# A nanobody against a bacterial SGNH esterase

The target is a bacterial SGNH hydrolase-type esterase domain-containing protein.

Target sequence: MKTIICYGDSNTWGYNPVSKERHEYNSRWTTVLQRELGNDYLVIPEGLNGRTTVWEDPIELHKNGASYLPPCLESHKPVDLVVIMLGTNDLKQRFSLPEVDIAAGAGVLVDIVKKVISAREAQLLKF

Starting nanobody, numbered sequentially along the chain: DVQLQASGGGSVQAGGSLRLSCVASQNIDDFQMMGWYRQVPGSQRERVALILKSWTDYAGSVEGRFTISRDNAKNSIYLQMNNLKPEDSAVYYCRAQSSKFYWGQGTQVTVSS

This is the structural model for those sequences.
Amino acid sequence: MKTIICYGDSNTWGYNPVSKERHEYNSRWTTVLQRELGNDYLVIPEGLNGRTTVWEDPIELHKNGASYLPPCLESHKPVDLVVIMLGTNDLKQRFSLPEVDIAAGAGVLVDIVKKVISAREAQLLKF
Amino acid sequence: DVQLQASGGGSVQAGGSLRLSCVASQNIDDFQMMGWYRQVPGSQRERVALILKSWTDYAGSVEGRFTISRDNAKNSIYLQMNNLKPEDSAVYYCRAQSSKFYWGQGTQVTVSS
């Protein structure tokens, strides 16, 4: 059985921008992925509304993706794949980041995955 | 409203190849996942292949023979089917997932021995 961590933001958490509520459990894309892959995989959703790649937000506390990723990976070992779906919240006006720094933030998360669980895969689904 | 248009089906002898195409009415970066499914009359649709951005997964029965791919510029995914077998005969559907799921209309694949 292979373990997949889906590490992301409100899209991975399952936020519905129309209703402003969380999608029903069975409608969340991580739940659908688990169903499609069957018992050969364990899909672990790790979405947090507002999560950034590496940027500390002094207004929305505890949203720095780089800060939580190491303990998240340790808590779920063994991990075969990390699917990172982050970057949208790096675009908050208060950060004023150029595109190159947003891309670099995603790269830092990949490096963290390689260091913590060595020889594992990380996939960036959305930037 | 999202529309998915599947094409490329046809008849082929065993050992042959076909390439299926699925064109979306919008940017496919908007979907968390897409895939190909197939259905034989009287059976449930079964998963053939999934694609997230670059990560792919295949049903065991097609692994090594089929390849799913995407082309963002054309808003399309493809299924390259090689070394086709009679048991691959089915109606093939593409699917896209975001906050809800969408199905394309089917394209028939028929493999004769």

All structures and effects on binding here are computed judgments of a modelled interface, not measurements.

## The binder's CDR loops

What does D29N, which removes a negative charge from the binder's CDR1, do?

Prediction: It is harmless, ranking about level with the start, which remains the current lead. Neither side chain keeps steady contact with the target, so the charge probably matters little.

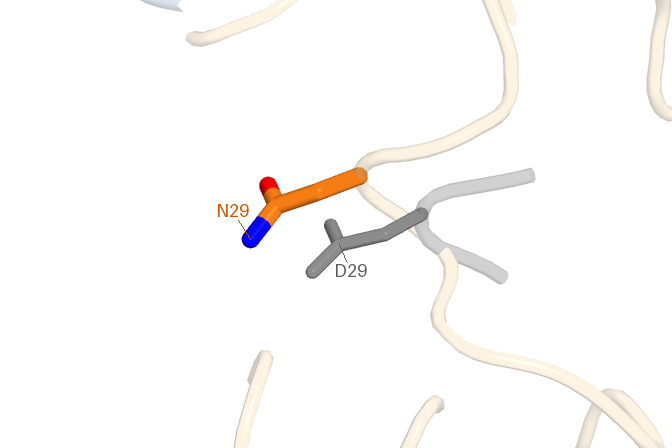
D29N, with no target residue close enough to draw; close-ups show old side chains in gray, new ones in orange and target residues in blue. These views use one predicted model apiece and draw its polar contacts as dashes; the text follows the consensus of the predictions, so the two can differ.

How does a smaller aromatic ring, W55F, fare in CDR2?

Prediction: It ranks better and becomes the current lead. Tryptophan packs against target I4, L37, Y41, L81 and Q123. Phenylalanine keeps L37, Y41 and L81, while binder F101 gains contact with target V32. The compact ring may fit this largely hydrophobic patch more comfortably.

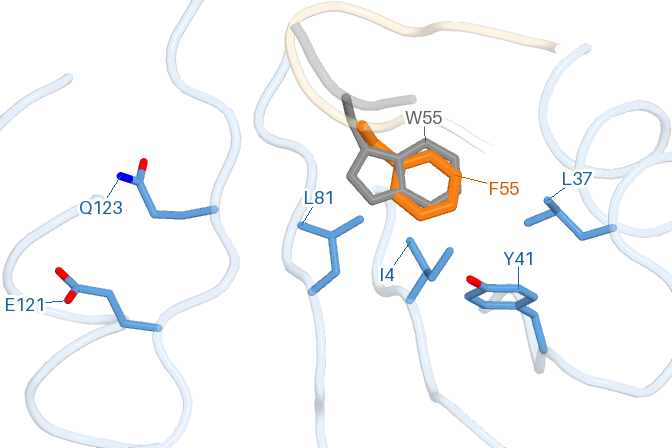
W55F among target I4, L37, Y41, L81 and Q123.

What follows when S99N replaces a hydroxyl with an amide in CDR3?

Prediction: A predicted gain, and the substitution is carried forward. Both serine and asparagine only graze target H23, so the contacts do not explain the improvement.

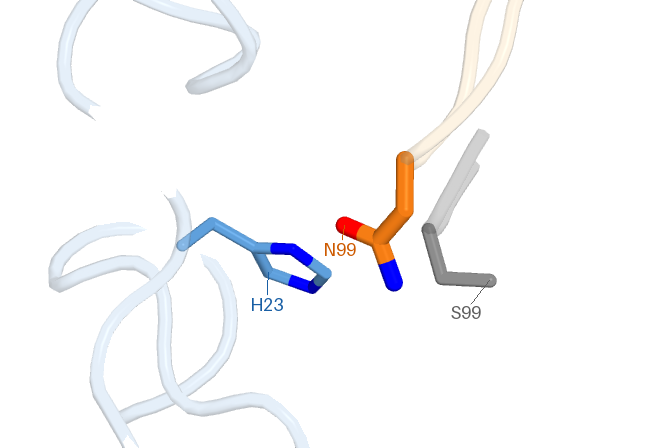
S99N beside target H23.

## The target's W29–L37 helix and nearby strands

What happens when M33R puts a positive charge into CDR1?

Prediction: It ranks far worse and is dropped. Methionine lies against target W29, V32 and L33, whereas the arginine variant finds no reliable pose. Burying a charge on this greasy helix face is probably costly.

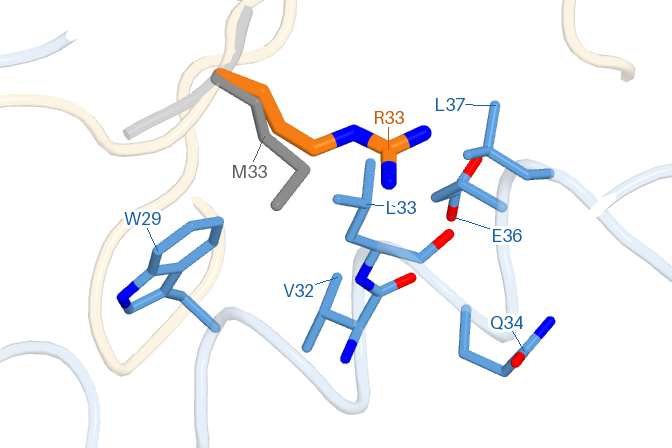
M33R, overlaid on the earlier pose, near target W29, V32, L33 and E36.

How does leucine compare with phenylalanine in F55L?

Prediction: It is far inferior by the score, so F55 stays. In the current lead, the ring contacts target I4, L37, Y41 and L81, and its backbone hydrogen-bonds to target Q123. With leucine, no convincing complex forms, suggesting that hydrophobicity alone is insufficient.

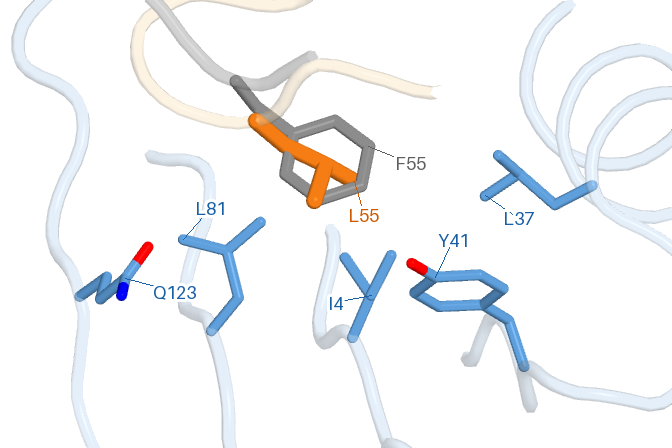
F55L among target I4, L37, Y41, L81 and Q123.

What does Q32I, trading a CDR1 amide for a branched hydrocarbon, bring?

Prediction: A predicted loss, and it is not kept. Glutamine rests on target W29 and M85; isoleucine keeps W29 but exchanges M85 for F127. Binder M33 also loses target V32, and binder L52 loses target L125. Branching close to the backbone may unsettle the surrounding packing.

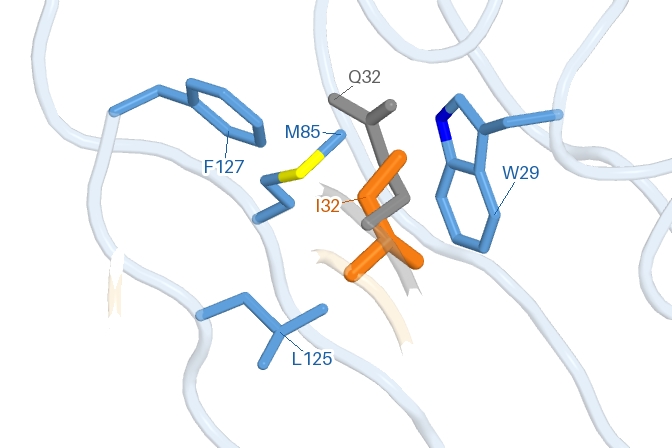
Q32I near target W29, M85, L125 and F127.

What is the effect of R95Y at the base of CDR3?

Prediction: It is computed to be strongly unfavorable and is set aside. Arginine forms a salt bridge with target E36. Tyrosine cannot supply that positive charge, which may be why the variant has no dependable pose.

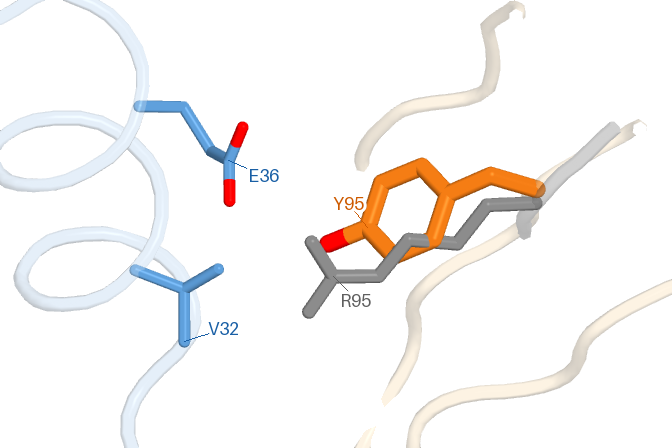
R95Y, overlaid on the earlier pose, beside target V32 and E36.

How does a flexible chain, F55M, do in place of the CDR2 ring?

Prediction: It ranks far worse, leaving the current lead unchanged. Like leucine, methionine yields no trustworthy pose. Since tryptophan and phenylalanine both support one, the patch around target L37, Y41 and L81 seems to need a broad, flat aromatic surface.

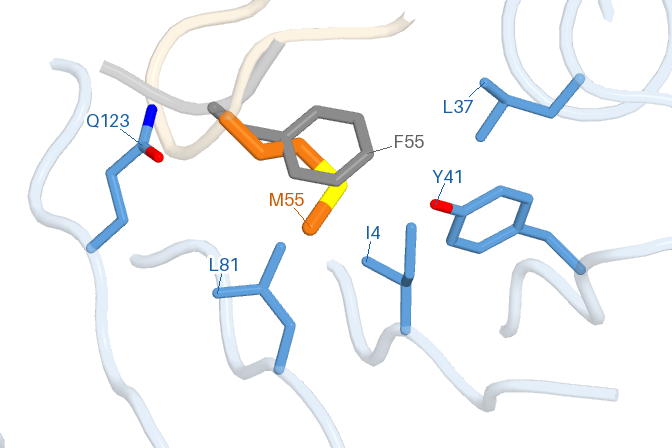
F55M, overlaid on the earlier pose, among target I4, L37, Y41 and L81.

## Polar side chains in CDR1 and CDR3

What changes when Q32N shortens the CDR1 amide by one carbon?

Prediction: It is superior by the score and joins the current lead. Asparagine retains the packing on target W29 and M85 and adds a hydrogen bond to target N11. Binder N99 now hydrogen-bonds to the backbone of target N11 and W29, although binder F55 loses target I4. The shorter amide appears to let both loops settle into a shared polar network.

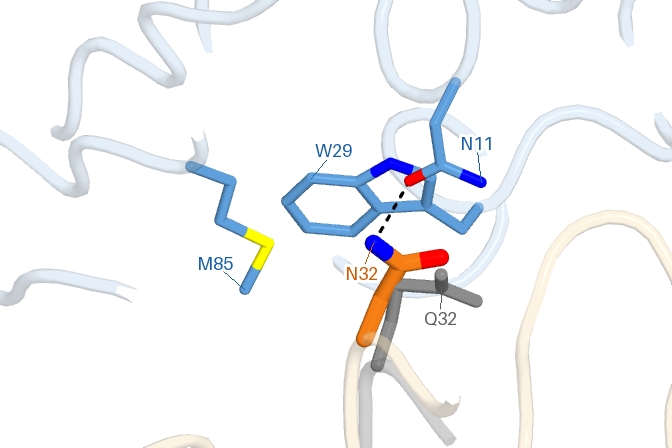
Q32N with target N11, W29 and M85.

What does the same shortening, Q97N, do in CDR3?

Prediction: It is roughly neutral and is not adopted. Glutamine packs on target V32, while asparagine only brushes target W29. Binder F101 picks up target V32 and binder F55 regains target I4, perhaps offsetting the loss.

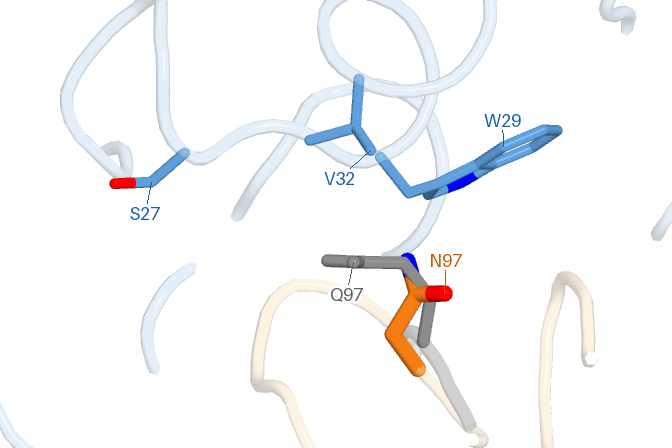
Q97N near target S27, W29 and V32.

How does histidine serve opposite target E36 in R95H?

Prediction: The substitution is predicted to be very harmful, and R95 stays. The variant cannot be placed on the target with confidence. Histidine is shorter than arginine and mostly uncharged at neutral pH, so, like tyrosine, it probably cannot replace the salt bridge.

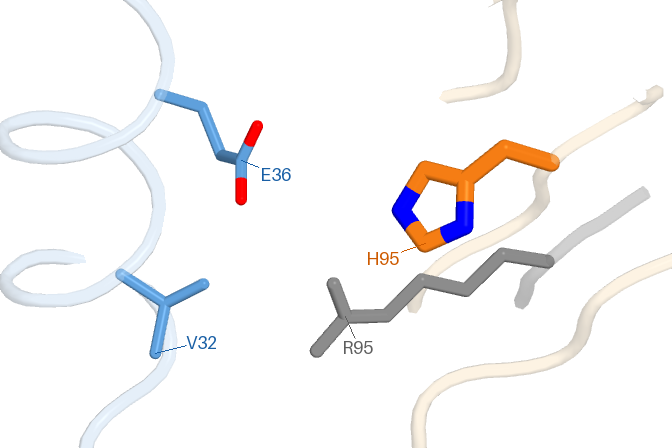
R95H beside target V32 and E36.

What comes of lengthening a CDR3 amide with N99Q?

Prediction: A large predicted loss, so N99 is retained. Glutamine hydrogen-bonds to target H23 and the backbone of target Y15, but gives up asparagine's bonds to the backbone of target N11 and W29. Where a hydrogen bond lands seems to matter more than simply making one.

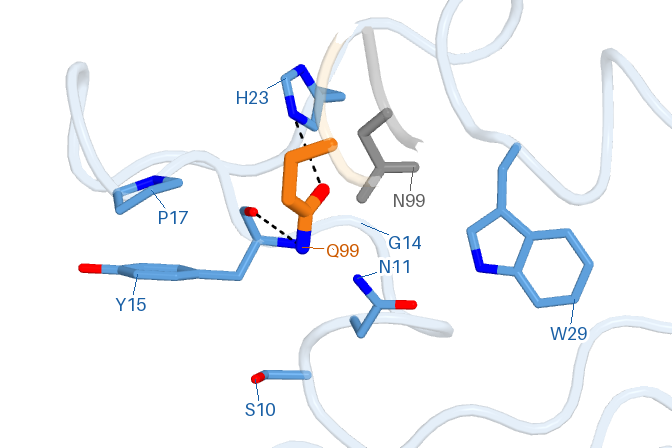
N99Q near target N11, Y15, H23 and W29.

## CDR2 and neighboring CDR1

How does F55L fare now that the binder carries N32?

Prediction: It ranks far worse here too and is discarded. Phenylalanine holds target L37, Y41 and L81, whereas leucine again leaves the pose unresolved. The added polar contacts apparently cannot make up for the ring.

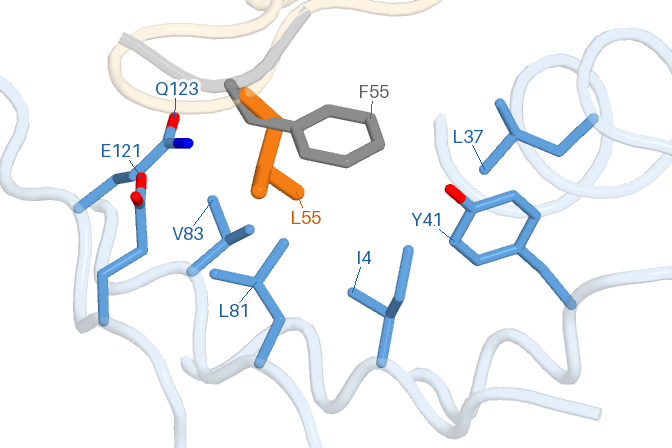
F55L, overlaid on the earlier pose, among target L37, Y41, L81 and Q123.

What does N32V, a nonpolar residue of similar size, do in CDR1?

Prediction: It is computed to be highly unfavorable, and N32 stays. The binder shifts: its new valine touches target W29 and V83 and makes a backbone hydrogen bond to target Q123, but the contacts with target N11 and M85 disappear. Binder R47 also loses its salt bridge to target E36. As with isoleucine, a branched hydrocarbon seems a poor stand-in for an amide.

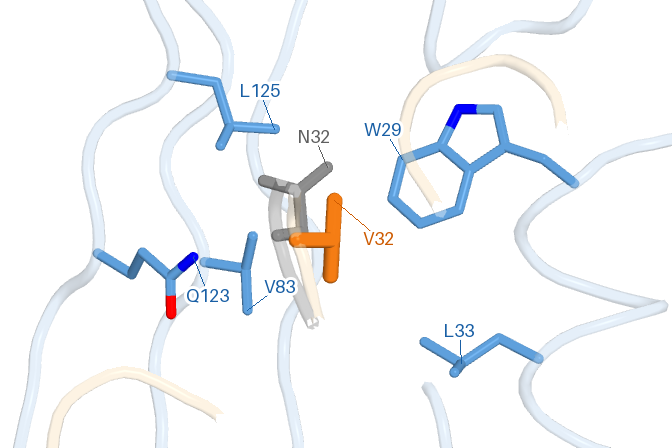
N32V, with the old binder overlaid on the new pose, near target W29, V83 and Q123.

What results from K53R, which keeps a positive charge in CDR2?

Prediction: It ranks about the same, and the current lead stands. Lysine packs on target L124 and L125 and hydrogen-bonds to the L124 backbone. Arginine instead contacts target Q123 and bonds to the L125 backbone. This terminal loop appears to accommodate either long, basic side chain.

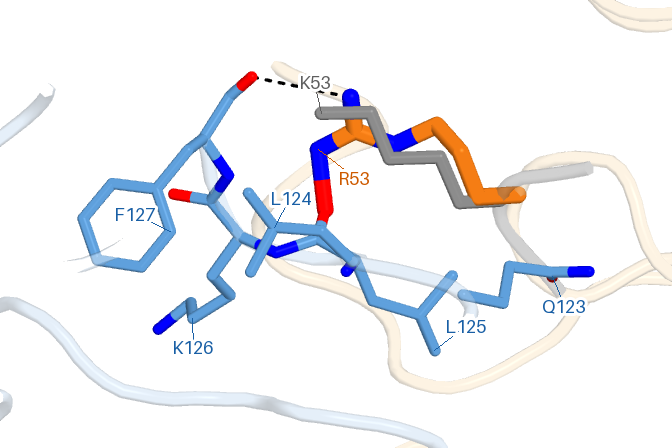
K53R along target Q123 to F127.

How does the smaller, more polar threonine of L50T perform in CDR2?

Prediction: It is much inferior by the score and is left behind. Leucine packs on target L37, while threonine scarcely reaches target L33 and E36. Despite some new contacts elsewhere, binder R47 loses its salt bridge to target E36, and binder N99 its bond to target N11. Leucine's bulk may help seat the binder on the helix.

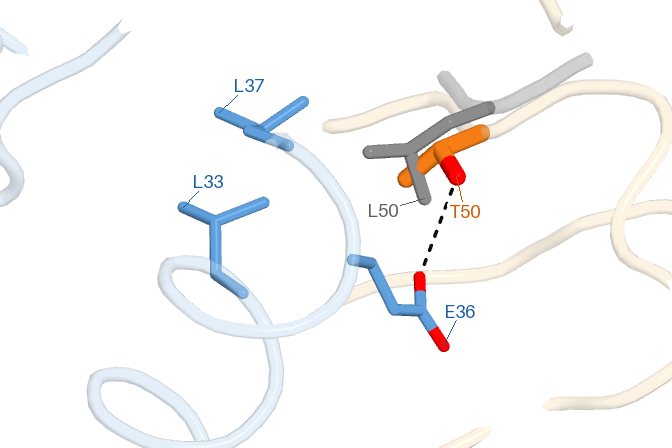
L50T facing target L33, E36 and L37.

## The target's H23 loop and helix face

What happens when N99Y brings an aromatic ring into CDR3?

Prediction: It ranks far worse, so asparagine remains. Tyrosine reaches target P17 and V18, and its backbone bonds to target H23, but the bonds to target N11 and W29 vanish. Together with glutamine, this suggests that larger side chains overshoot the site asparagine fits.

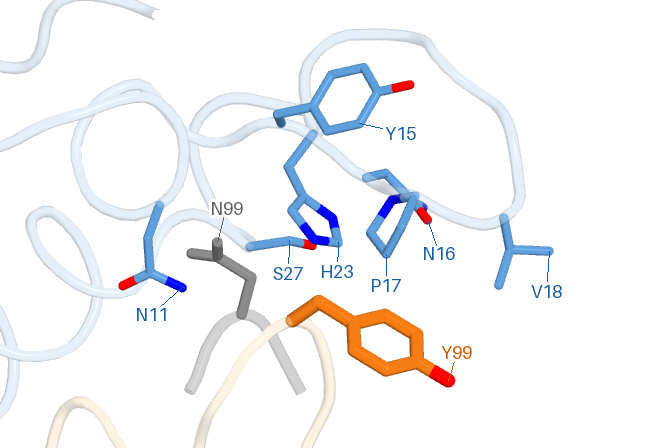
N99Y near target N11, P17, V18 and H23.

And what does an aromatic ring do in CDR1, with M33F?

Prediction: It is predicted to be helpful and enters the current lead. Methionine by now touches only target V32 and L33; phenylalanine covers these plus W29 and E36, though binder L52 loses target V83. A broad, uncharged ring plausibly fills the helix face better than methionine, without the charge that arginine brings.

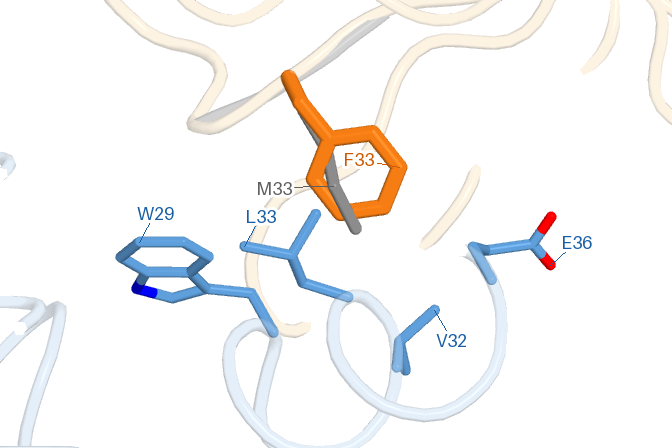
M33F against target W29, V32, L33 and E36.

How does Q97N fare alongside binder F33?

Prediction: This time it ranks worse, and Q97 is kept. Asparagine again leaves target V32 to binder F101 and only skims target W29. Now, however, binder N32, Y37 and L52 lose their packing on target M85, E36 and L33, respectively. A substitution's effect seems to depend on its neighbors.

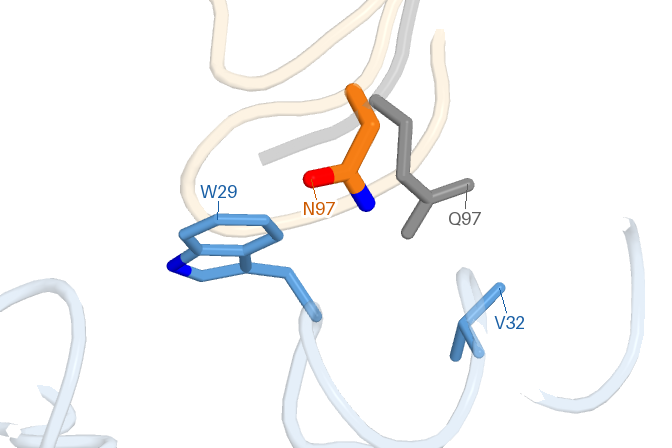
Q97N beside target W29 and V32.

## What the target asks of a binder

The best design carries Q32N+M33F+W55F+S99N. It ranks far better than the start and has a confidently predicted interface.

Final sequence: DVQLQASGGGSVQAGGSLRLSCVASQNIDDFNFMGWYRQVPGSQRERVALILKSFTDYAGSVEGRFTISRDNAKNSIYLQMNNLKPEDSAVYYCRAQSNKFYWGQGTQVTVSS

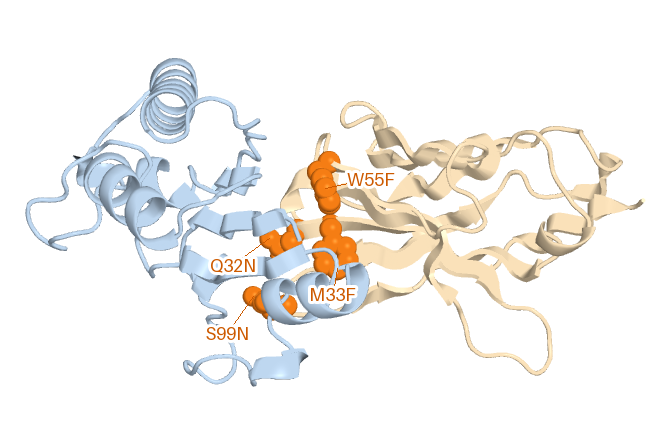
The final complex, with the target in pale blue, the binder in pale orange and side chains that differ from the start as orange spheres.

The predictions favor two phenylalanines on the binder: F33 over target W29, V32, L33 and E36, and F55 against target L37, Y41 and L81. Binder L50 supports them by packing on target L37. Target E36 is best met by the salt bridge from binder R95, accompanied by hydrogen bonds from framework Y37 and R47. Near target N11 and W29, short amides at binder positions 32 and 99 are preferred, while glutamine at 97 reaches target V32.

Binder position 29 tolerates aspartate or asparagine, and position 53 lysine or arginine. The predictions disfavor arginine at binder position 33, leucine or methionine at 55, branched hydrocarbons at 32, threonine at 50, tyrosine or histidine at 95, and side chains larger than asparagine at 99.